# Designing a minibinder against a Kribbella Lrp/AsnC protein

The target was an Lrp/AsnC ligand binding domain-containing protein from Kribbella.

Target sequence: MGTVSTSTRLRSAGRPVAAWVRLRPGPNQIPKIVALAERTPEVVECHRISGEDCFLIRVQVAEIAALETVLDNFQVHGQTTSSFVVSTPVPPRSVPLSAG

Starting binder sequence: DNEEDDEDDEEARRAINELIKLMRAAKNFDEAERAIRKYLRKFSRRMLKRILRLAQKLAKKNGGKREFYLPFIIYVIKQMLAEQQ

Here is the predicted structure of the unmutated complex.
């Protein structure tokens, strides 16, 4: 029953501030970054991606100051580059079940 | 060294520091954008371009912990400049 609807509702009702964060890990920091992301409720997605910045993290918060706090915690483990979400023309959605 | 360029650079640096303060005080990006636009209205197009260049330069440096404010500030300034034609 897990759906995208819960995440979208949280953005609409209480966590309208979102950012995508790319993180280039420092040496030996990957396990610590994963652990931090797992215990950080504001992190709603965390992906390992190809390239030099090998983490892509989605953060959602109620206000800008809380985003700063979350980013400060990750910056201990590497360099961050943040892109703020200005709008979401296509909200997250399920993959259709139709057979080709 | 051009004294006018030094004064403009100092003013641009002060403006960026003030813009960061405005973002920290705002609850969300809508409020932040309104505050940034209100503050920047006093600057000429020439000065806005200088503030933009400095913000872009600072955003590229291996910077301090709060470099994430600069991308949003850059976004707003670019929108303002595009509106002025």
């Amino acid at each position: 029953m897990g759906t995208v609807s819960t995440s979208t509702r949280l953005r609409s009702a209480g966590r309208p501030v979102a950012a995508w964060v790319r993180l280039r890990p420092g040496p030996n920091q990957i396990p610590k970054i994963v652990a931090l992301a797992e215990r950080t409720p504001e992190v709603v997605e965390c992906h390992r991606i190809s390239g030099e910045d090998c983490f892509l993290i989605r953060v959602q918060v109620a206000e800008i100051a809380a985003l700063e706090t979350v980013l400060d915690n990750f910056q201990v483990h590497g360099q961050t580059t943040s892109s703020f979400v200005v709008s979401t023309p296509v909200p997250p959605r399920s993959v259709p079940l139709s057979a080709g | 060294d051009n004294e006018e360029d030094d004064e403009d650079d100092e003013e641009a640096r002060r403006a960026i520091n003030e813009l960061i303060k405005l973002m920290r005080a705002a609850k969300n990006f809508d409020e932040a954008e309104r505050a940034i636009r209100k503050y920047l209205r006093k600057f000429s197009r020439r000065m806005l371009k200088r503030i933009l260049r400095l913000a872009q330069k600072l955003a590229k440096k291996n910077g301090g912990k709060r470099e994430f404010y600069l991308p949003f500030i850059i976004y707003v300034i670019k929108q303002m400049l595009a509106e002025q034609q």

All structures and effects on binding described here were computed rather than measured.

## Round 1: N62R

Binder loop residue N62 only grazed target Q79. With arginine there, predicted binding was essentially unchanged. R62 made the same marginal contact, so its extra length and charge apparently found no use. The starting design remained the template, the best design so far and the basis for the next round.

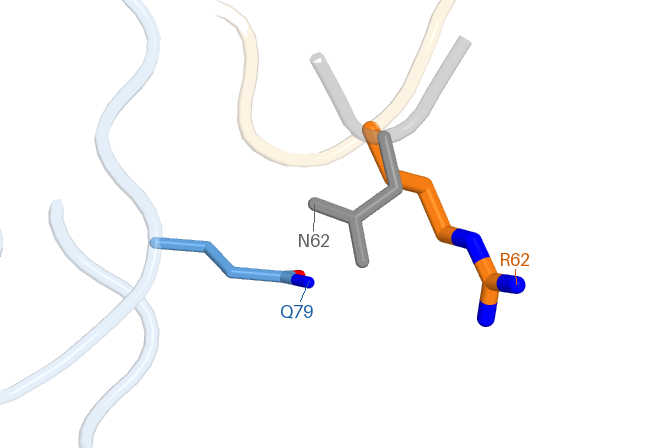
N62R, with the old side chain gray, the new one orange and target Q79 blue. Only one of the repeated predictions is pictured each time, with dashes for its possible hydrogen bonds; the discussion ignores those that don't recur across predictions.

## Round 2: K65H, F68S, Y69N

In binder helix 4, K65 brushed target D72, and F68 lay against target L67, E68, L71 and F84. Binder Y69 touched target I64 and hydrogen-bonded to target E68. Predicted affinity fell sharply, and the replacements were dropped. The model could not place the variant reliably. Losing two large side chains probably stripped away packing, though this round could not apportion the cost.

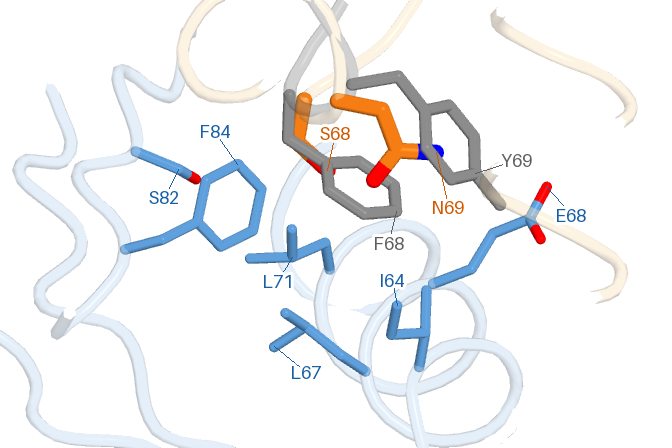
F68S and Y69N laid onto the earlier design's pose, with target I64, L67, E68, L71 and F84.

## Round 3: A32M

A32, in binder helix 2, made slight contact with target I64. The methionine variant scored below the template in the model and was discarded. No dependable bound structure emerged, so crowding by the longer side chain is only a possible explanation.

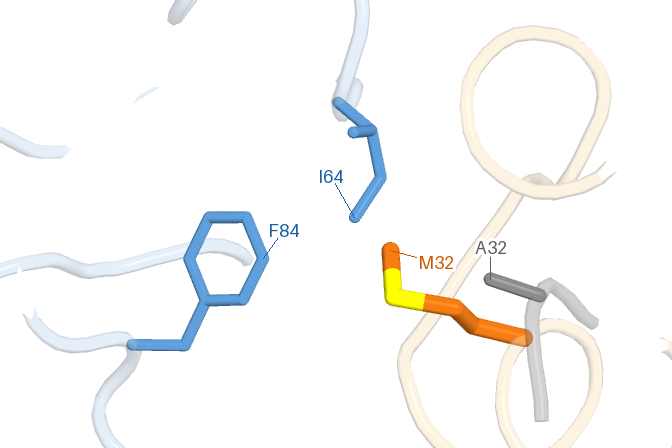
A32M with target I64 and F84.

## Round 4: F68S

This replacement removed the binder ring that rested on target L67, E68, L71 and F84. It was computed to be strongly unfavorable and was not kept. The binding arrangement again became uncertain, so F68S alone sufficed for a loss like that of round 2. A small, polar serine presumably could not cover this largely hydrophobic patch.

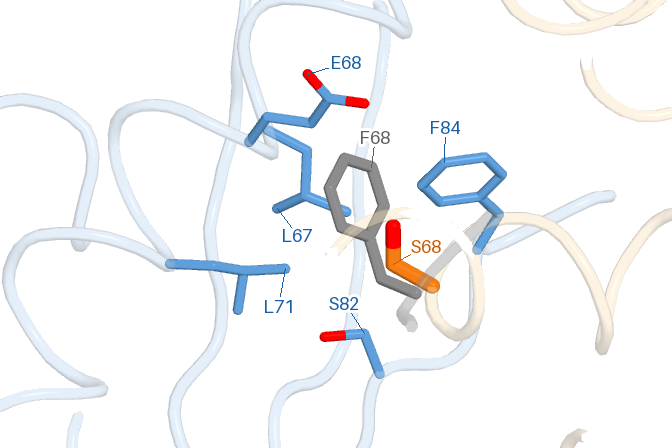
F68S with target L67, E68, L71 and F84.

## Round 5: A26S, F29Y, F68M, F72H

Binder A26 skimmed target I64, while F29 packed against target V17, I64 and F84. Binder F68 covered the hydrophobic patch, and F72 touched target F84. Predicted affinity held roughly level, and the template stayed.

Binder M68 kept the ring's partners and added target I64, suggesting that a flexible nonpolar chain could serve here. Binder Y29 shifted to target V86, which binder Y75 left, and H72 had no lasting partner. Binder E67 gained target T80 and T81. Gains and losses may have cancelled.

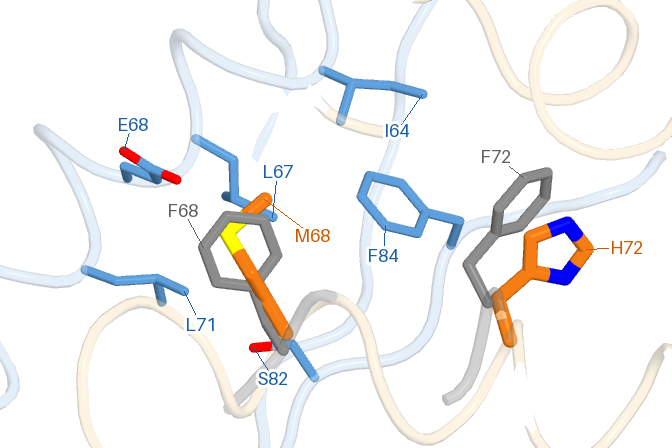
F68M and F72H with target I64, L67, L71 and F84.

## Round 6: R24K

R24, in binder helix 1, formed a salt bridge with target E68. Lysine left predicted binding about the same and was not adopted. K24 made no persistent contact, which suggests that the bridge contributed little.

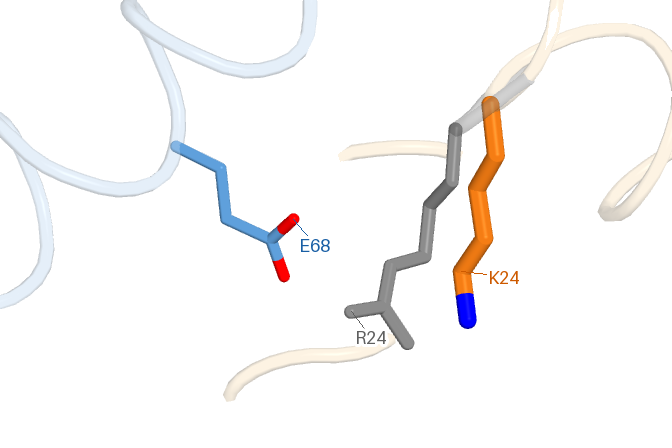
R24K with target E68.

## Round 7: L70Y

L70, in binder helix 4, had no stable contact with the target. Predicted affinity rose with tyrosine, and this variant became the template. Y70 did not engage the target either, but binder E67 gained a hydrogen bond to target T80 and packing against T80 and T81. The benefit was probably indirect, perhaps through a shift in how the helix sat.

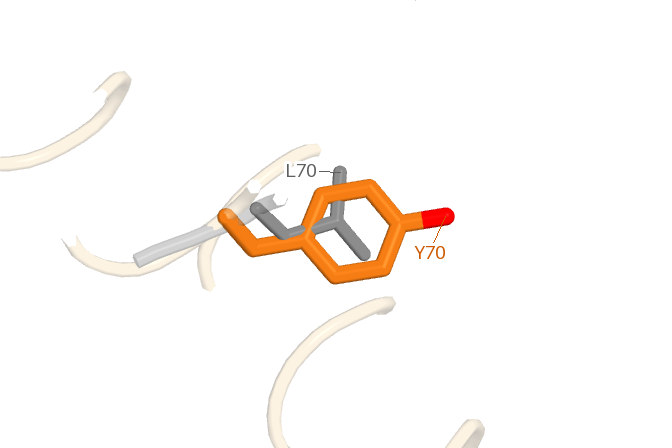
L70Y, with no target residue near enough to draw.

## Round 8: R24K, E67S, F68M, Q79K

Binder R24 paired with target E68, and binder E67 lay along target strand residues T80 to S82, making hydrogen bonds. Binder F68 occupied the hydrophobic patch, while binder Q79 had no regular partner. Predicted binding was reduced, and the template was retained.

Binder K24 and M68 preserved their predecessors' contacts, but S67 let go of the strand, and G64 lost a backbone hydrogen bond to target Q75. These losses may have outweighed gains that included a salt bridge from binder K65 to target D72.

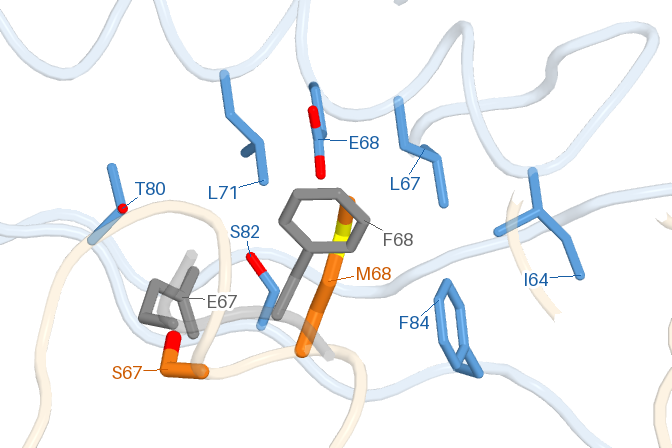
F68M and E67S with target L67, L71, T80, S82 and F84.

## Round 9: K21R, N28T, A59R, K65R

Binder K21 and A59 lacked consistent target contacts. Binder N28 lightly touched target V17 and I64, as K65 did target D72 and Q75. The combination was computed to be favorable, and all four replacements entered the template.

Binder R65 formed salt bridges with target E68 and D72, R59 grazed target S82, and F68 added target I64. The contacts at binder positions 21 and 28 did not change. Arginine's broad charged group suits two acids one helical turn apart, making R65 a plausible contributor, although it was never tested alone.

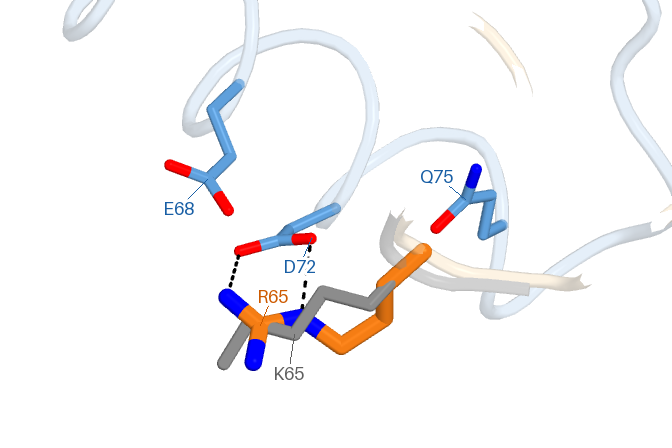
K65R with target E68, D72 and Q75.

## Round 10: G63S, E67S, Q79L

Neither G63 nor Q79 of the binder held onto the target, whereas E67 packed and hydrogen-bonded along target T80 to S82. By the model, the variant was much less likely to bind, and it was set aside. Both serines made only glancing contacts around target Q75 and T80, and binder L79 found no partner. A weaker hold on the strand was a likely cause.

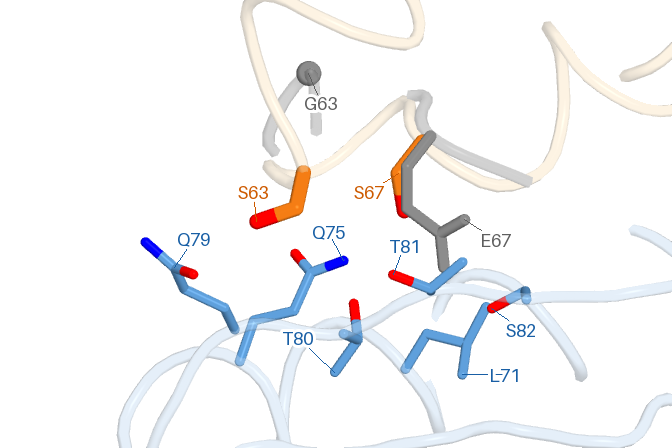
E67S and G63S with target Q75, Q79, T80, T81 and S82.

## Round 11: Y75I

Y75, in binder helix 4, rested on target F84 and V86. Isoleucine brought a steep fall in predicted affinity, so tyrosine stayed. I75 had no lasting contact, and the backbone hydrogen bond between binder K27 and target I64 disappeared. Though hydrophobic, the shorter, branched side chain probably lacked the ring's reach and flat surface.

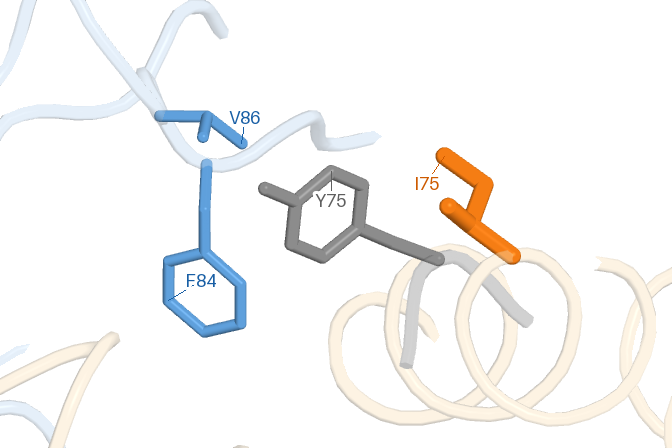
Y75I with target F84 and V86.

## Round 12: E18Q, G63S, F68M, P71G

Binder E18 and G63 had no settled target partners. Binder F68 contacted target I64, L67, E68 and L71, and P71 brushed target S82 and F84. Predicted binding was improved, and the four replacements were carried forward.

Binder S63 packed against target Q75 and Q79 and hydrogen-bonded to T80, including its backbone. New hydrogen bonds also joined binder G64 to target T80 and binder R59 to the backbone of target S82. Binder M68 lay on target L67, L71 and S82, while Q18 and G71 made little or no contact. The added bonds to the strand may have outweighed several losses, including binder R24's salt bridge, but no single replacement could be credited.

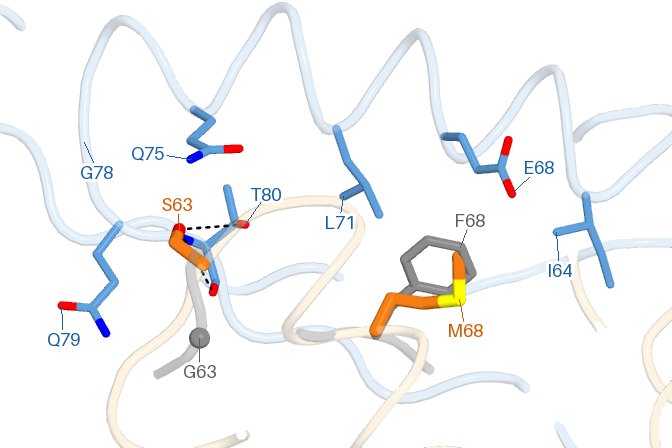
F68M and G63S with target L71, Q75, Q79 and T80.

## Round 13: Y75K

Binder Y75 still lay across target F84 and V86. The lysine variant scored far below the template in the model and was rejected. K75 touched both residues, so the contacts alone did not explain the drop. A flexible, charged chain may cover this nonpolar surface less well than an aromatic ring.

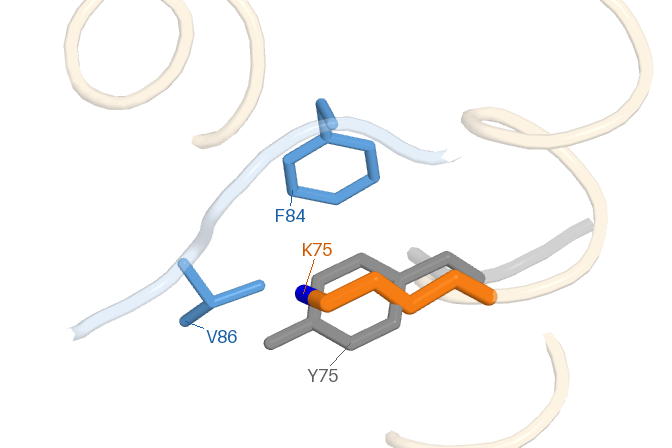
Y75K with target F84 and V86.

## Round 14: R66K, Y75K, Q79L

In this template, binder R66 and Q79 made no sustained contact, while Y75 covered target F84 and V86. The set was computed to be unfavorable and was not retained. Binder K75 reached only target F84, K66 and L79 stayed unengaged, and R59 lost its bond to target S82. The missing ring was again the likely cost, though the contacts did not show why the drop was milder than in round 13.

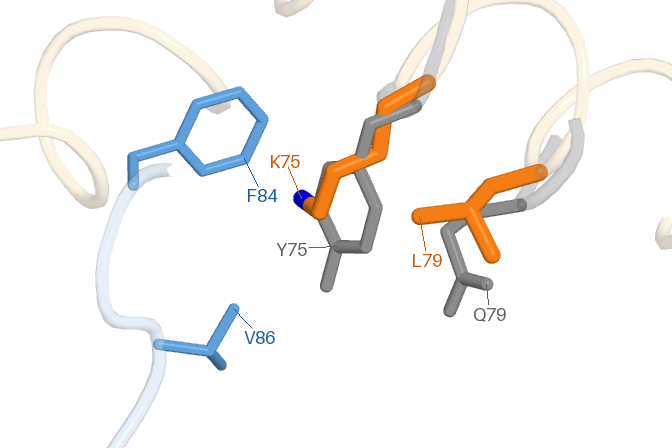
Y75K and Q79L with target F84 and V86.

## Round 15: E67S

Binder E67 leaned on target T81 and hydrogen-bonded to the backbone of target S82. Serine greatly reduced predicted binding, leaving the template as it was. S67 merely skimmed the strand, and binder S63 lost its packing on target Q75 and its bond to the T80 backbone. In this setting, glutamate seemed to support the neighboring loop's contacts too.

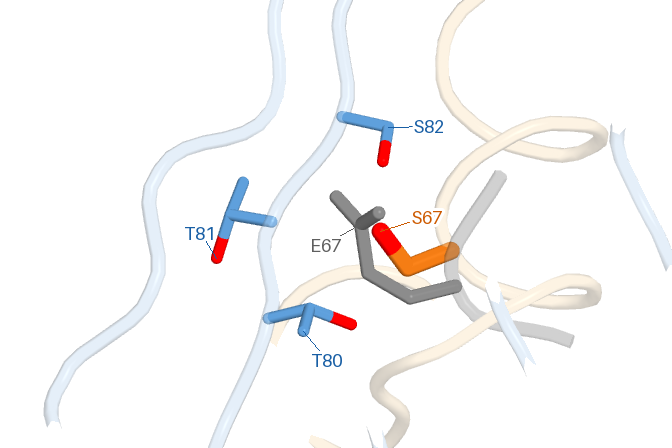
E67S with target T80, T81 and S82.

## Round 16: E67N

The same binder glutamate, in contact with target T81 and S82, became asparagine. Predicted affinity fell, and the replacement was dropped. N67 kept both contacts, and binder M23 gained target F84, but binder T28 and S63 stopped packing on target V17 and Q75, respectively. The shorter side chain may have held the strand at some cost to the fit elsewhere.

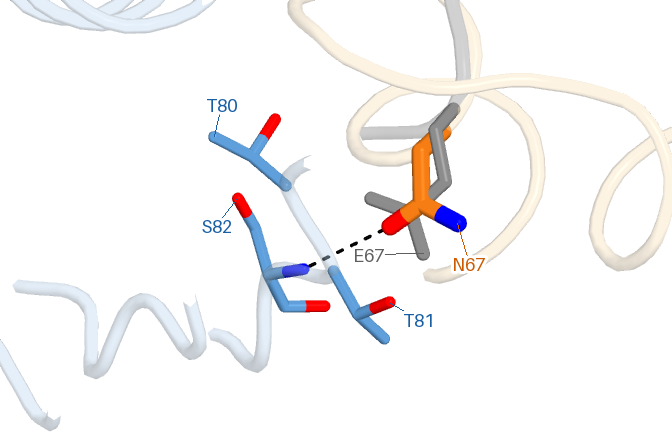
E67N with target T80, T81 and S82.

## Round 17: A26S, Q56D, E67S

Binder A26 grazed target I64, Q56 in binder helix 3 had no stable partner, and binder E67 held target T81 and S82. The model rated this variant more likely to bind, and it became the template.

Here binder S67 kept the hydrogen bond to the target S82 backbone. Binder F29 gained packing on target V61 and A62 and a backbone hydrogen bond with A62, although binder T28 and S63 lost some contacts. Since E67S alone had been strongly unfavorable on the same template, A26S, Q56D or both evidently changed its effect. Neither gained a target contact, so their influence was probably indirect.

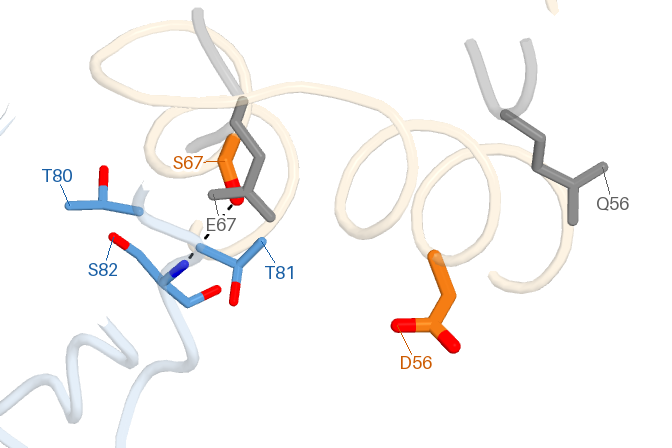
E67S and Q56D with target T80, T81 and S82.

## The final design

Round 17 gave the best design overall, with predicted binding far above that of the start. It combined the replacements from rounds 7, 9, 12 and 17.

Final binder sequence: DNEEDDEDDEEARRAINQLIRLMRASKTFDEAERAIRKYLRKFSRRMLKRILRLADKLRKKNSGRRSMYYGFIIYVIKQMLAEQQ

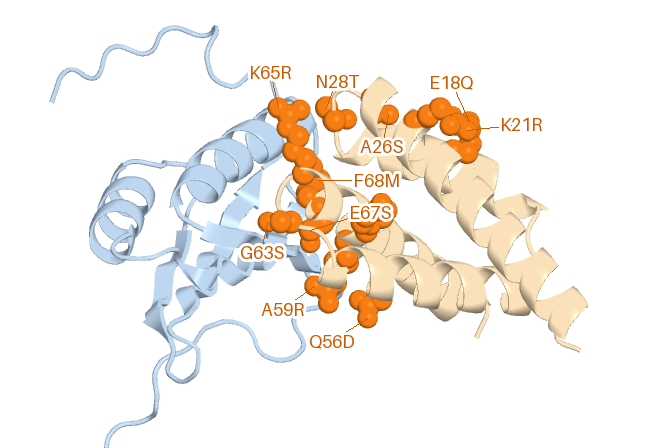
The final complex, with the target pale blue, the binder pale orange and side chains that differ from the start as orange spheres.

## What this target wants from a binder

The predictions favored large side chains over the target's nonpolar surface. Binder position 68 accepted phenylalanine or methionine against target L67, L71 and F84, while position 75 preferred tyrosine against target F84 and V86. In the final model, binder F29 and F72 extended this cover, and binder K27 and F29 made backbone hydrogen bonds with target I64 and A62.

Around that core, the favored designs matched charges and hydrogen-bonded to the target strand. Binder R65 paired with target E68 and D72, Y69 bonded to target E68, and D30 paired with target R15. Binder R59, S63, G64 and S67 bonded along target T80 to S83. Several of these residues arrived in groups or were never varied, so their separate worth remained uncertain.

The predictions argued against serine at binder position 68, isoleucine or lysine at 75, and methionine at 32. Shortening binder E67 was also disfavored, except when serine came with A26S and Q56D, so a replacement was best judged in the sequence that would carry it.